What makes a minibinder better against an XRE-family transcriptional regulator

The target is a transcriptional regulator of the XRE family from an unclassified gammaproteobacterium, and the sequence shown may be one domain of it.

Target sequence: MVNKQSFSYVLKQQRSKVGLSQEKLAEKASLSVRYISLLECDRQQPSLTTFIKIARALETSPSELIDLIK

Starting binder, 89 residues: SVSEEEFNRQIKDFAVLMARLTIARARLDLKMGDKVSKREIEDAIQDVEEHMGSLEYLAKNAKGLTEEDRKEIERLYNILKSLLEKLKQ

Computed backbone of the complex, before any changes:
């Protein structure tokens, strides 16, 4: 069985990889810090618009980011 | 890089997964009733509304979706709409 990871886990890992705090990621993605926090604690799931904004802020292609979740 | 149609399929699969998780959460919130805070219910409403928008966008704009994909998207959208009405009560 392929190791499947939640978006919350992948987001936390990718954000740490590029050295961004939640506040800095939120600023780059034009999202609130609270919303980033909710996503990282698995309380909400990203909409398509949010997902694209986050991928761009992490400087990761959306396709590559999706592949990490699967 | 991936083709536009391949990317649209990846995005569809992602959006469907996120919608299914959102549905599961909203159902739990409704089942828990008064044990869930008003703020958490408001967050759930916003979350459901955003995912309805994502599914609607895909149905209207994404290329390369099969008829089966479109039926699944419509089904999920209608479930979210029903949950939204219950959350707002």
């Amino acid at each position: 069985m392929v190791n499947k990871q939640s978006f919350s886990y992948v987001l936390k890992q990718q954000r740490s990889k590029v050295g961004l705090s939640q506040e800095k990621l939120a600023e780059k993605a034009s999202l609130s810090v609270r919303y980033i926090s909710l996503l990282e604690c698995d309380r909400q799931q990203p909409s398509l618009t949010t997902f694209i904004k986050i991928a761009r802020a992490l400087e990761t292609s959306p396709s590559e980011l999706i592949d990490l979740i699967k | 890089s991936v083709s536009e149609e391949e990317f649209n399929r990846q995005i569809k699969d992602f959006a469907v997964l996120m919608a299914r998780l959102t549905i599961a959460r909203a159902r739990l919130d409704l089942k828990m009733g008064d044990k869930v805070s008003k703020r958490e219910i408001e967050d759930a409403i916003q979350d459901v509304e955003e995912h309805m928008g994502s599914l609607e966008y895909l149905a209207k704009n994404a290329k390369g979706l099969t008829e089966e994909d479109r039926k699944e998207i419509e089904r999920l959208y209608n479930i979210l709409k029903s949950l939204l009405e219950k959350l707002k009560q």

The binding effects described here are plausible, but they are only predictions; structures and outcomes alike are computed, not measured.

Begin with the binder's Phe14, in its first helix. In the starting design, which is the first running best, it packs against the target's Phe7, Pro46, Phe51, Ile66 and Ile69. Does the p.Phe14Tyr variant bind the target more tightly than the running best does? No, it is predicted to bind far less tightly, and the starting design stays in place. The model no longer places the two proteins together with any confidence, so there are no new contacts to read. A likely reason is that tyrosine brings a polar hydroxyl into a largely greasy patch.

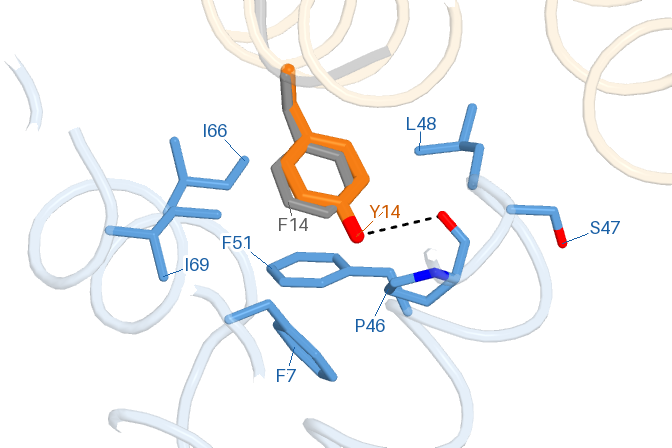
The p.Phe14Tyr replacement near the target's Phe7, Pro46, Phe51, Ile66 and Ile69, with the old side chain in gray, the new one in orange and the target's residues in blue. Only one of the repeated predictions is pictured each time, with dashes for its possible hydrogen bonds; the text goes by what most predictions agree on, which may be fewer bonds.

Now move to the binder's Phe7, near the start of the same helix, where it rests against the target's Pro62. Suppose p.Phe7Tyr were introduced into the binder. What would happen to its binding? It would probably weaken, and by a large margin in the prediction, so the running best is unchanged. Once more the model offers no trustworthy placement. Tyrosine is still aromatic and only slightly larger, and the one contact we know of does not explain so big a drop.

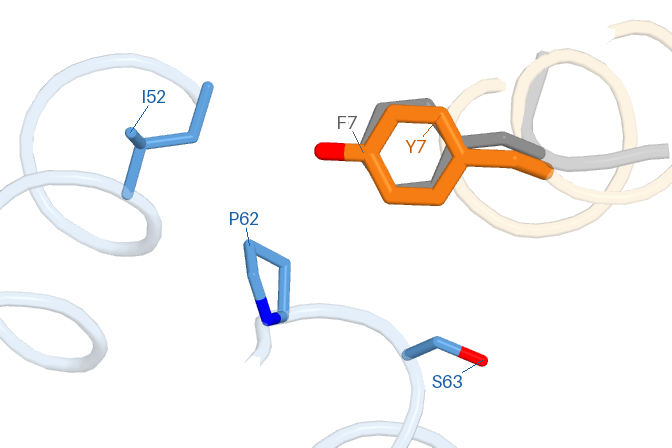
The p.Phe7Tyr replacement near the target's Ile52, Pro62 and Ser63.

Turn to the second helix and change two binder residues at once. His51 packs on the target's Gln45 and its side chain hydrogen-bonds to that residue's backbone; Ser54 does the same with the target's Leu48. Should p.His51Leu + p.Ser54Val go into the affinity-maturation round? No; the pair is predicted to undermine binding badly, and the running best stays. The modelled complex loses any dependable arrangement. Leucine and valine side chains cannot form hydrogen bonds, which may be the trouble, but this trial cannot say which replacement matters more.

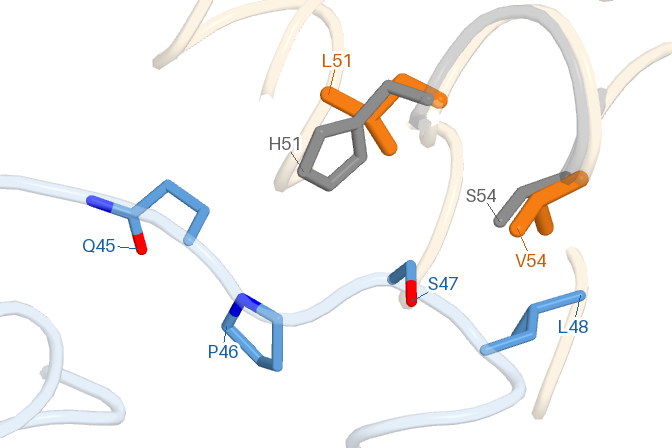
The p.His51Leu + p.Ser54Val replacements, laid onto the earlier design's pose, near the target's Gln45, Pro46, Ser47 and Leu48.

Further along that helix, the binder's Leu58 packs on the target's Leu48, one greasy side chain against another. Does the p.Leu58Ala variant bind the target more tightly than the running best does? No, far less tightly, according to the prediction, and the running best holds. The model cannot settle on a pose here either. Alanine is much smaller, so it probably offers Leu48 too little greasy surface.

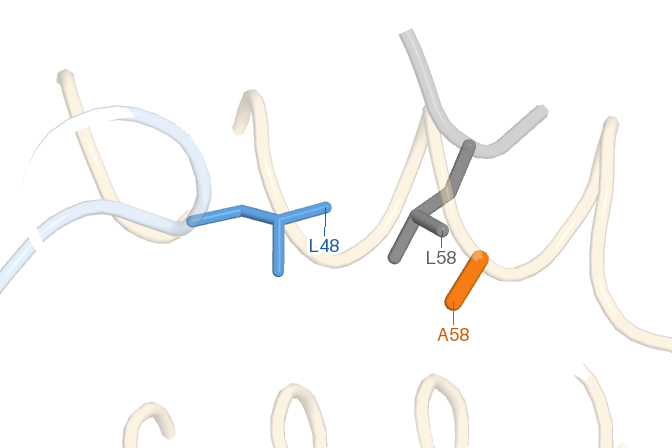
The p.Leu58Ala replacement near the target's Leu48.

Back in the first helix, the binder's Leu17 sits at the margin, making only slight contact with the target's Ile69. Suppose p.Leu17Arg were introduced into the binder. What would happen to its binding? It would likely improve, the model says, and this variant becomes the running best. Yet Arg17 shows no lasting contact with the target in its own model. The contacts therefore do not explain the gain.

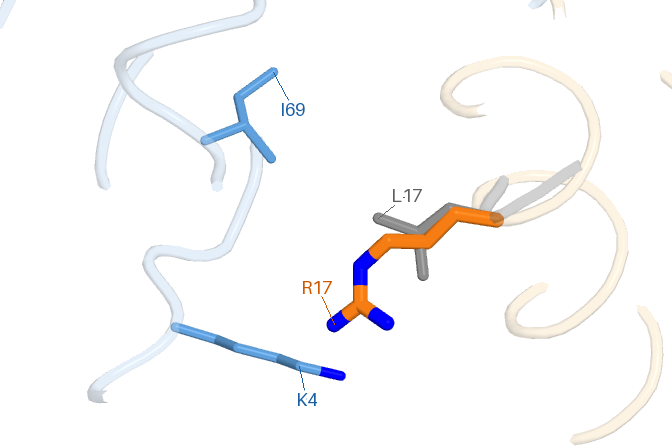
The p.Leu17Arg replacement near the target's Lys4 and Ile69.

With Arg17 in place, look at two more binder residues in the first helix. Leu21 packs on the target's Gln45, and the side chain of Arg25 hydrogen-bonds to the backbone of the target's Asp42. Should p.Leu21Asp + p.Arg25Lys go into the affinity-maturation round? No; together they are predicted to undermine binding, and the running best remains. Asp21 still packs on Gln45, while Lys25 keeps the hydrogen bond and also packs on the target's Arg43. Those contacts look as good as before, so they do not account for the loss, and the pair cannot be split.

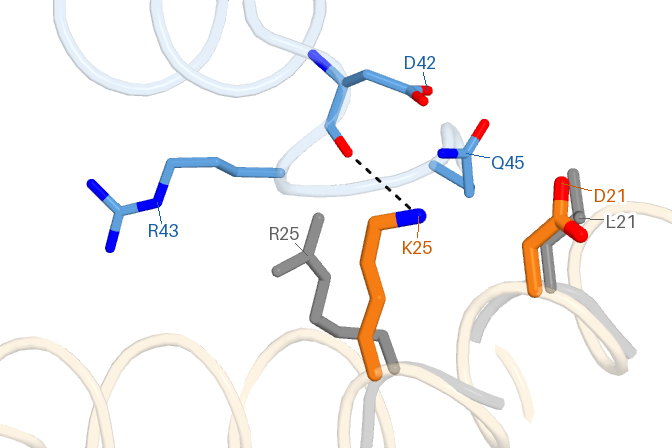
The p.Leu21Asp + p.Arg25Lys replacements near the target's Asp42, Arg43 and Gln45.

Next comes the binder's Asp43, in the second helix. Its side chain forms a salt bridge with the target's Arg34, and its backbone hydrogen-bonds to the target's Gln44. Does the p.Asp43Asn variant bind the target more tightly than the running best does? No, it is predicted to bind far less tightly, and it is not carried forward. Asn43 merely grazes Gln44, and a new hydrogen bond from the binder's Arg17 to the backbone of the target's Ile69 does not make up for that. Asparagine is close in size to aspartate but has no charge, so the lost salt bridge is the probable cause.

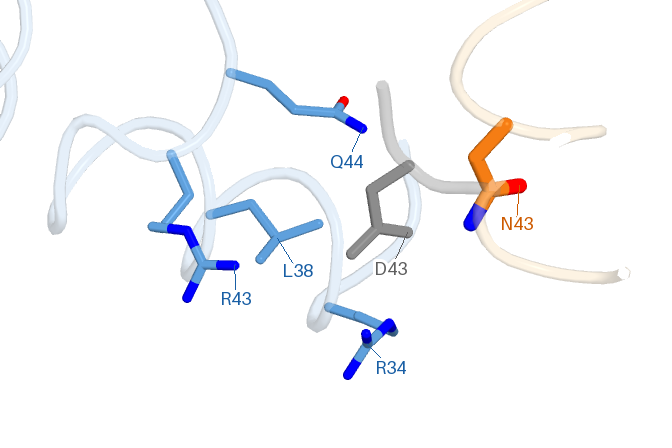
The p.Asp43Asn replacement near the target's Arg34, Leu38, Arg43 and Gln44.

The binder's Ser54, in the second helix, still packs on the target's Leu48 and hydrogen-bonds to its backbone. Suppose p.Ser54Asp were introduced into the binder. What would happen to its binding? It would likely improve, by the model's reckoning, and the new running best carries both Arg17 and Asp54. Asp54 keeps the old contacts and adds packing on the target's Ser47. Elsewhere, the binder's Arg17 gains hydrogen bonds to the backbones of Gln5 and Ile69 in the target, and its Asp47 gains one to the backbone of Gln45, while the binder's Glu50 loses one to Ser47. Aspartate is perhaps favored because it is larger than serine and can still hydrogen-bond.

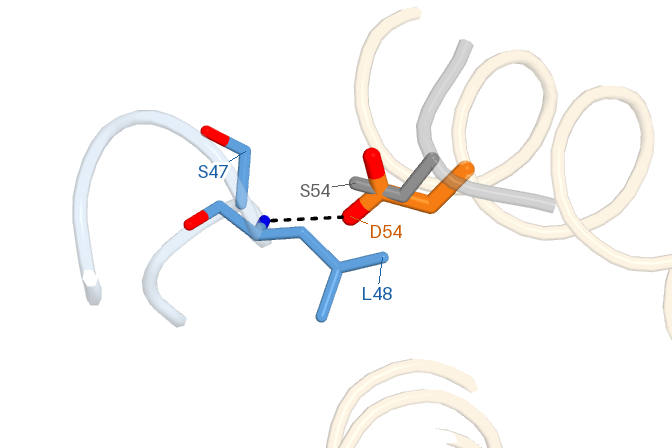
The p.Ser54Asp replacement near the target's Ser47 and Leu48.

What about changing binder position 43 along with position 58 in this newer design? Asp43 again has its salt bridge with the target's Arg34 and its backbone hydrogen bond to Gln44, while Leu58 now makes only slight contact with the target's Leu48. Should p.Asp43Asn + p.Leu58Asn go into the affinity-maturation round? No; the pair is predicted to undermine binding severely, and the running best stays. Asn43 just skims the target's Arg34, Leu38 and Gln44, and Asn58 has no steady contact. The binder's Ala15 also loses its packing on Leu48, Arg17 its hydrogen bond to the backbone of Gln5, and Glu40 its packing on Arg43. Losing the charge at position 43 probably matters, since that replacement alone was predicted to be very costly earlier; the share due to Asn58 is unknown.

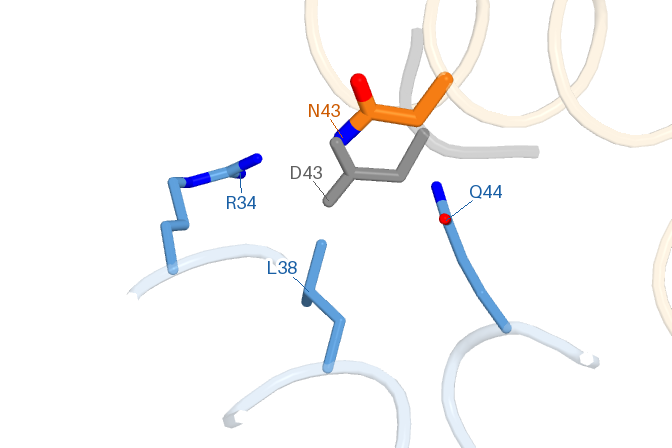
The p.Asp43Asn replacement, from the pair with p.Leu58Asn, near the target's Arg34, Leu38 and Gln44.

In the first helix, the binder's Gln10 hydrogen-bonds to the target's Ser63 and Asp67 and packs on Ile66. Does the p.Gln10Leu variant bind the target more tightly than the running best does? No, less tightly, the prediction says, so Gln10 is kept. Leu10 packs on the target's Ile66 and Lys70, but both hydrogen bonds are gone, and the binder's Glu40 no longer packs on Arg43. The likely reason is that leucine's side chain cannot hydrogen-bond to these polar neighbors.

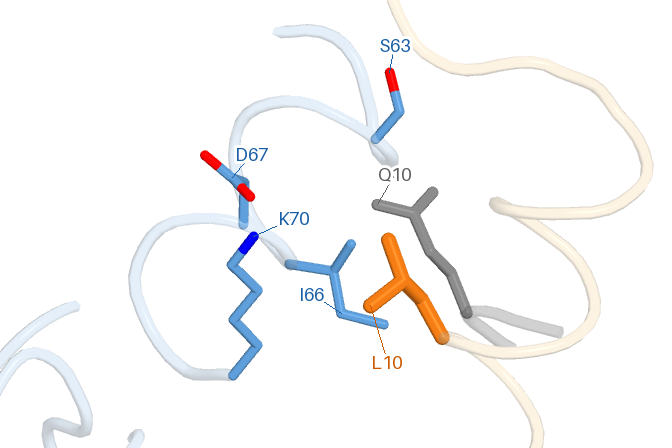
The p.Gln10Leu replacement near the target's Ser63, Ile66, Asp67 and Lys70.

Glu40 itself, in the binder's second helix, packs on the target's Arg43 and hydrogen-bonds to it through its own backbone. Suppose p.Glu40Gln were introduced into the binder. What would happen to its binding? Probably little change at all, in the model's view, and the running best is kept. Gln40 has only a faint contact with Arg43, and the backbone hydrogen bond is no longer seen. It seems that neither the negative charge nor this contact counts for much here.

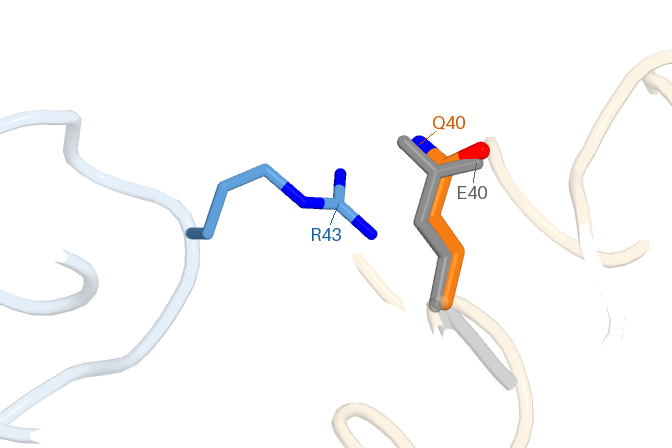
The p.Glu40Gln replacement near the target's Arg43.

Two binder residues in the first helix change together next. Phe7 packs on the target's Pro62 and Ser63, and Leu21 packs on Gln45. Should p.Phe7His + p.Leu21Asn go into the affinity-maturation round? Optional; binding is predicted to be about the same, and the running best does not change. His7 keeps just a light touch on Ser63, Asn21 still packs on Gln45, and the binder's Arg17 gains packing on the target's Lys70. Either both replacements are tolerated or their effects cancel; this trial cannot tell us which.

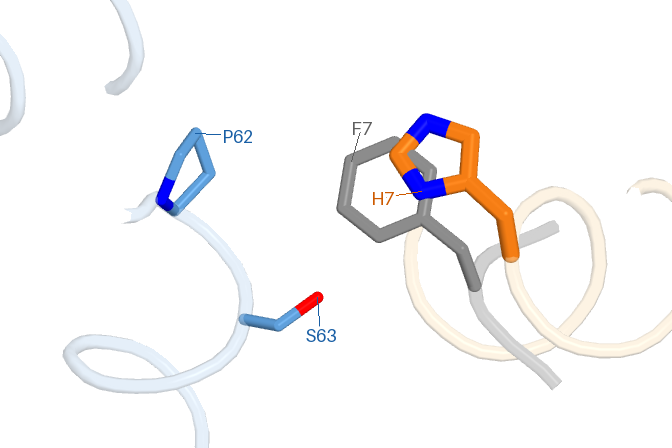
The p.Phe7His replacement, from the pair with p.Leu21Asn, near the target's Pro62 and Ser63.

Beside Leu21 in sequence is the binder's Thr22, which makes only a slight contact with the target's Gln45. Does the p.Thr22Asp variant bind the target more tightly than the running best does? No, it is predicted to bind less tightly, and Thr22 stays. Asp22 has no steady contact with the target. Oddly, two hydrogen bonds appear elsewhere, from the binder's Arg25 to the backbone of Arg43 and from its His51 to the backbone of Pro46. The contacts do not explain the loss.

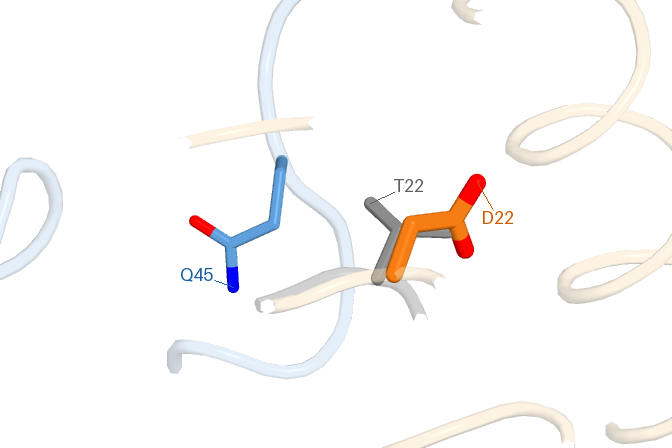
The p.Thr22Asp replacement near the target's Gln45.

Now take the binder's Phe7 by itself in the running best, where it packs on the target's Pro62 and Ser63. Suppose p.Phe7Tyr were introduced into the binder. What would happen to its binding? Probably little change at all, the model suggests, and the running best is kept. Tyr7 still packs on Pro62, though not on Ser63, perhaps because it keeps an aromatic ring. Yet this same replacement was predicted to be very harmful in the starting design. The verdict depends on the surrounding design, or is simply uncertain, and the contacts do not say which.

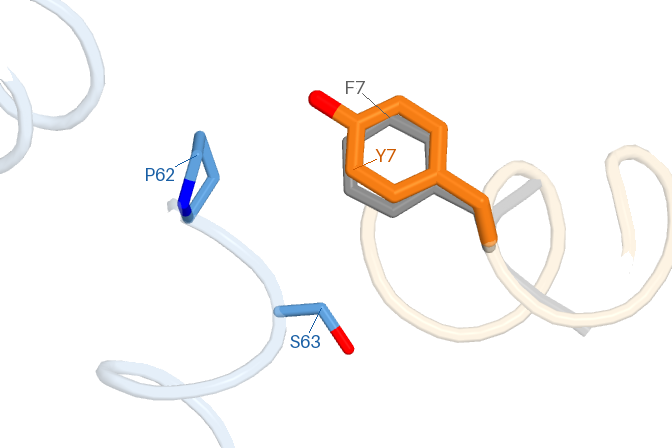
The p.Phe7Tyr replacement in the later design, near the target's Pro62 and Ser63.

In the second helix, the binder's Asp47 packs on the target's Gln44, and its side chain hydrogen-bonds to the backbone of Gln45. Should p.Asp47Leu go into the affinity-maturation round? No; it is predicted to undermine binding badly, and the running best stands. Leu47 still packs on Gln44 but loses the hydrogen bond, which its greasy side chain cannot form, and that is the likeliest reason. The binder's Asp43 also loses its backbone hydrogen bond to Gln44, and Glu40 its packing on Arg43, while the binder's Phe14 gains packing on the target's Phe7.

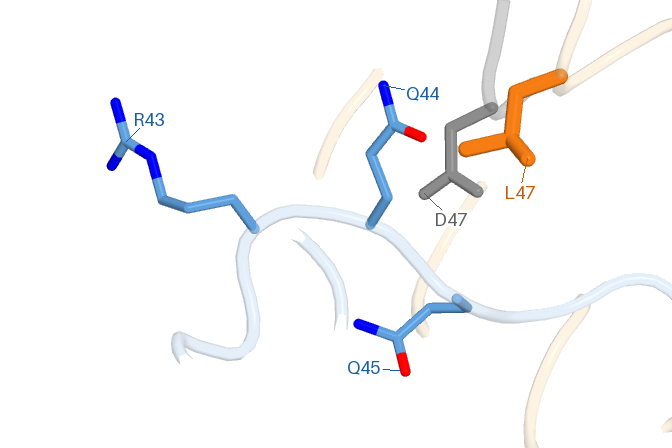
The p.Asp47Leu replacement near the target's Arg43, Gln44 and Gln45.

Return to the binder's Phe14, which in the running best packs on the target's Pro46, Leu48, Phe51, Ile66 and Ile69. Does the p.Phe14Ala variant bind the target more tightly than the running best does? No, far less tightly, by prediction, and Phe14 is retained. Ala14 has only a trace of contact with Ile69. The binder's Ile11 picks up Ile66, Met18 picks up Phe7, and His51 hydrogen-bonds to the backbone of Pro46, but hydrogen bonds from the binder's Gln10 to Asp67, Arg17 to the backbone of Gln5, and Asp47 to the backbone of Gln45 all disappear. Alanine is probably too small to cover this greasy patch.

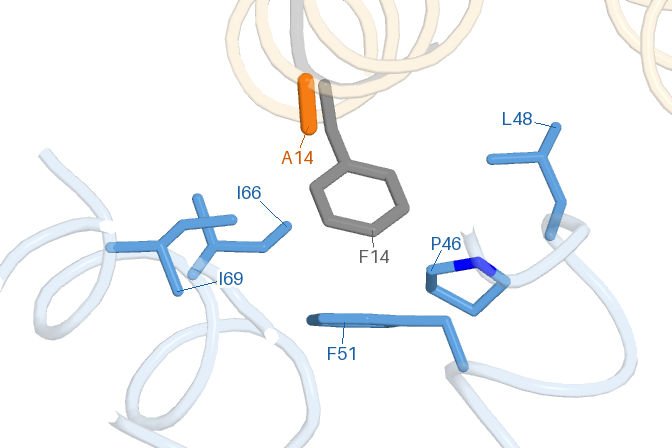
The p.Phe14Ala replacement near the target's Pro46, Leu48, Phe51, Ile66 and Ile69.

Next door, the binder's Ala15 packs on the target's Leu48. Suppose p.Ala15Gly were introduced into the binder. What would happen to its binding? Probably little change at all, as modelled, so the running best stays. Gly15 makes only slight contact with Leu48, while the binder's His51 gains a hydrogen bond to the backbone of Pro46. Alanine's side chain is so small that losing it may cost little.

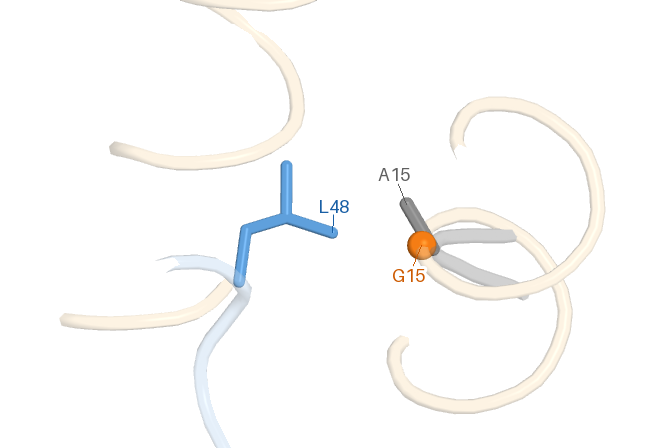
The p.Ala15Gly replacement near the target's Leu48.

Consider one more pair in the binder. Leu21, in the first helix, packs on the target's Gln45; His51, in the second, packs on the same residue and hydrogen-bonds to its backbone. Should p.Leu21Lys + p.His51Lys go into the affinity-maturation round? Yes; together they are predicted to boost binding, and the pair enters the running best. Both lysines pack on Gln45, and Lys51 keeps the hydrogen bond. The binder's Gln10 gains a hydrogen bond to the backbone of Ser63, Arg17 packs on Lys70, and Glu50 packs on Ser47, though Arg17 loses its bond to the backbone of Gln5. Lysine seems able to do histidine's job at position 51, but how the gain divides between the two is unknown.

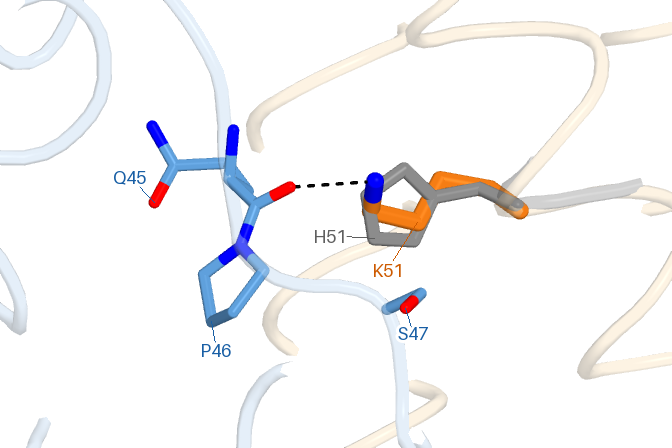
The p.His51Lys replacement, from the pair with p.Leu21Lys, near the target's Gln45, Pro46 and Ser47.

That design is the overall best. It carries p.Leu17Arg + p.Leu21Lys + p.His51Lys + p.Ser54Asp, and is predicted to bind far better than the starting design.

Final binder: SVSEEEFNRQIKDFAVRMARKTIARARLDLKMGDKVSKREIEDAIQDVEEKMGDLEYLAKNAKGLTEEDRKEIERLYNILKSLLEKLKQ

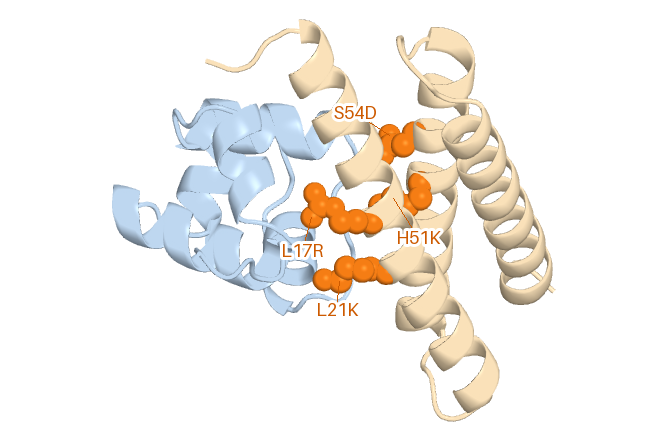
The whole final complex, with the target in pale blue, the binder in pale orange, and the side chains that differ from the start shown as orange spheres.

So what does this target want from a binder? The predictions favor a large, purely greasy aromatic at binder position 14, set against the target's Pro46, Phe51, Ile66 and Ile69; both a hydroxyl and a cut to alanine are predicted to be very costly. They favor a negative charge at position 43 to pair with the target's Arg34, and a side chain that can hydrogen-bond at position 47, where aspartate reaches the backbone of Gln45. Position 10 favors glutamine, which can bond to Ser63 and Asp67, over leucine.

At position 54, aspartate is favored over serine, holding the backbone of Leu48 and also meeting Ser47. Position 51 seems to suit a polar side chain that can bond to the backbone of Gln45, though its replacements were only tried in pairs. Position 58 favors leucine over alanine against Leu48; asparagine there was tried only alongside a harmful change. Arginine is favored at position 17, for reasons the contacts leave open, and lysine at 21 is supported only together with Lys51.

Positions 15 and 40 appear tolerant of the single changes tried. Position 7 is less settled, since tyrosine there is predicted to be harmful in one design and neutral in another. What the predictions advise against is trimming the greasy contacts at 14 and 58, removing the charge at 43, putting leucine where position 10 or 47 makes hydrogen bonds, and placing aspartate at position 22.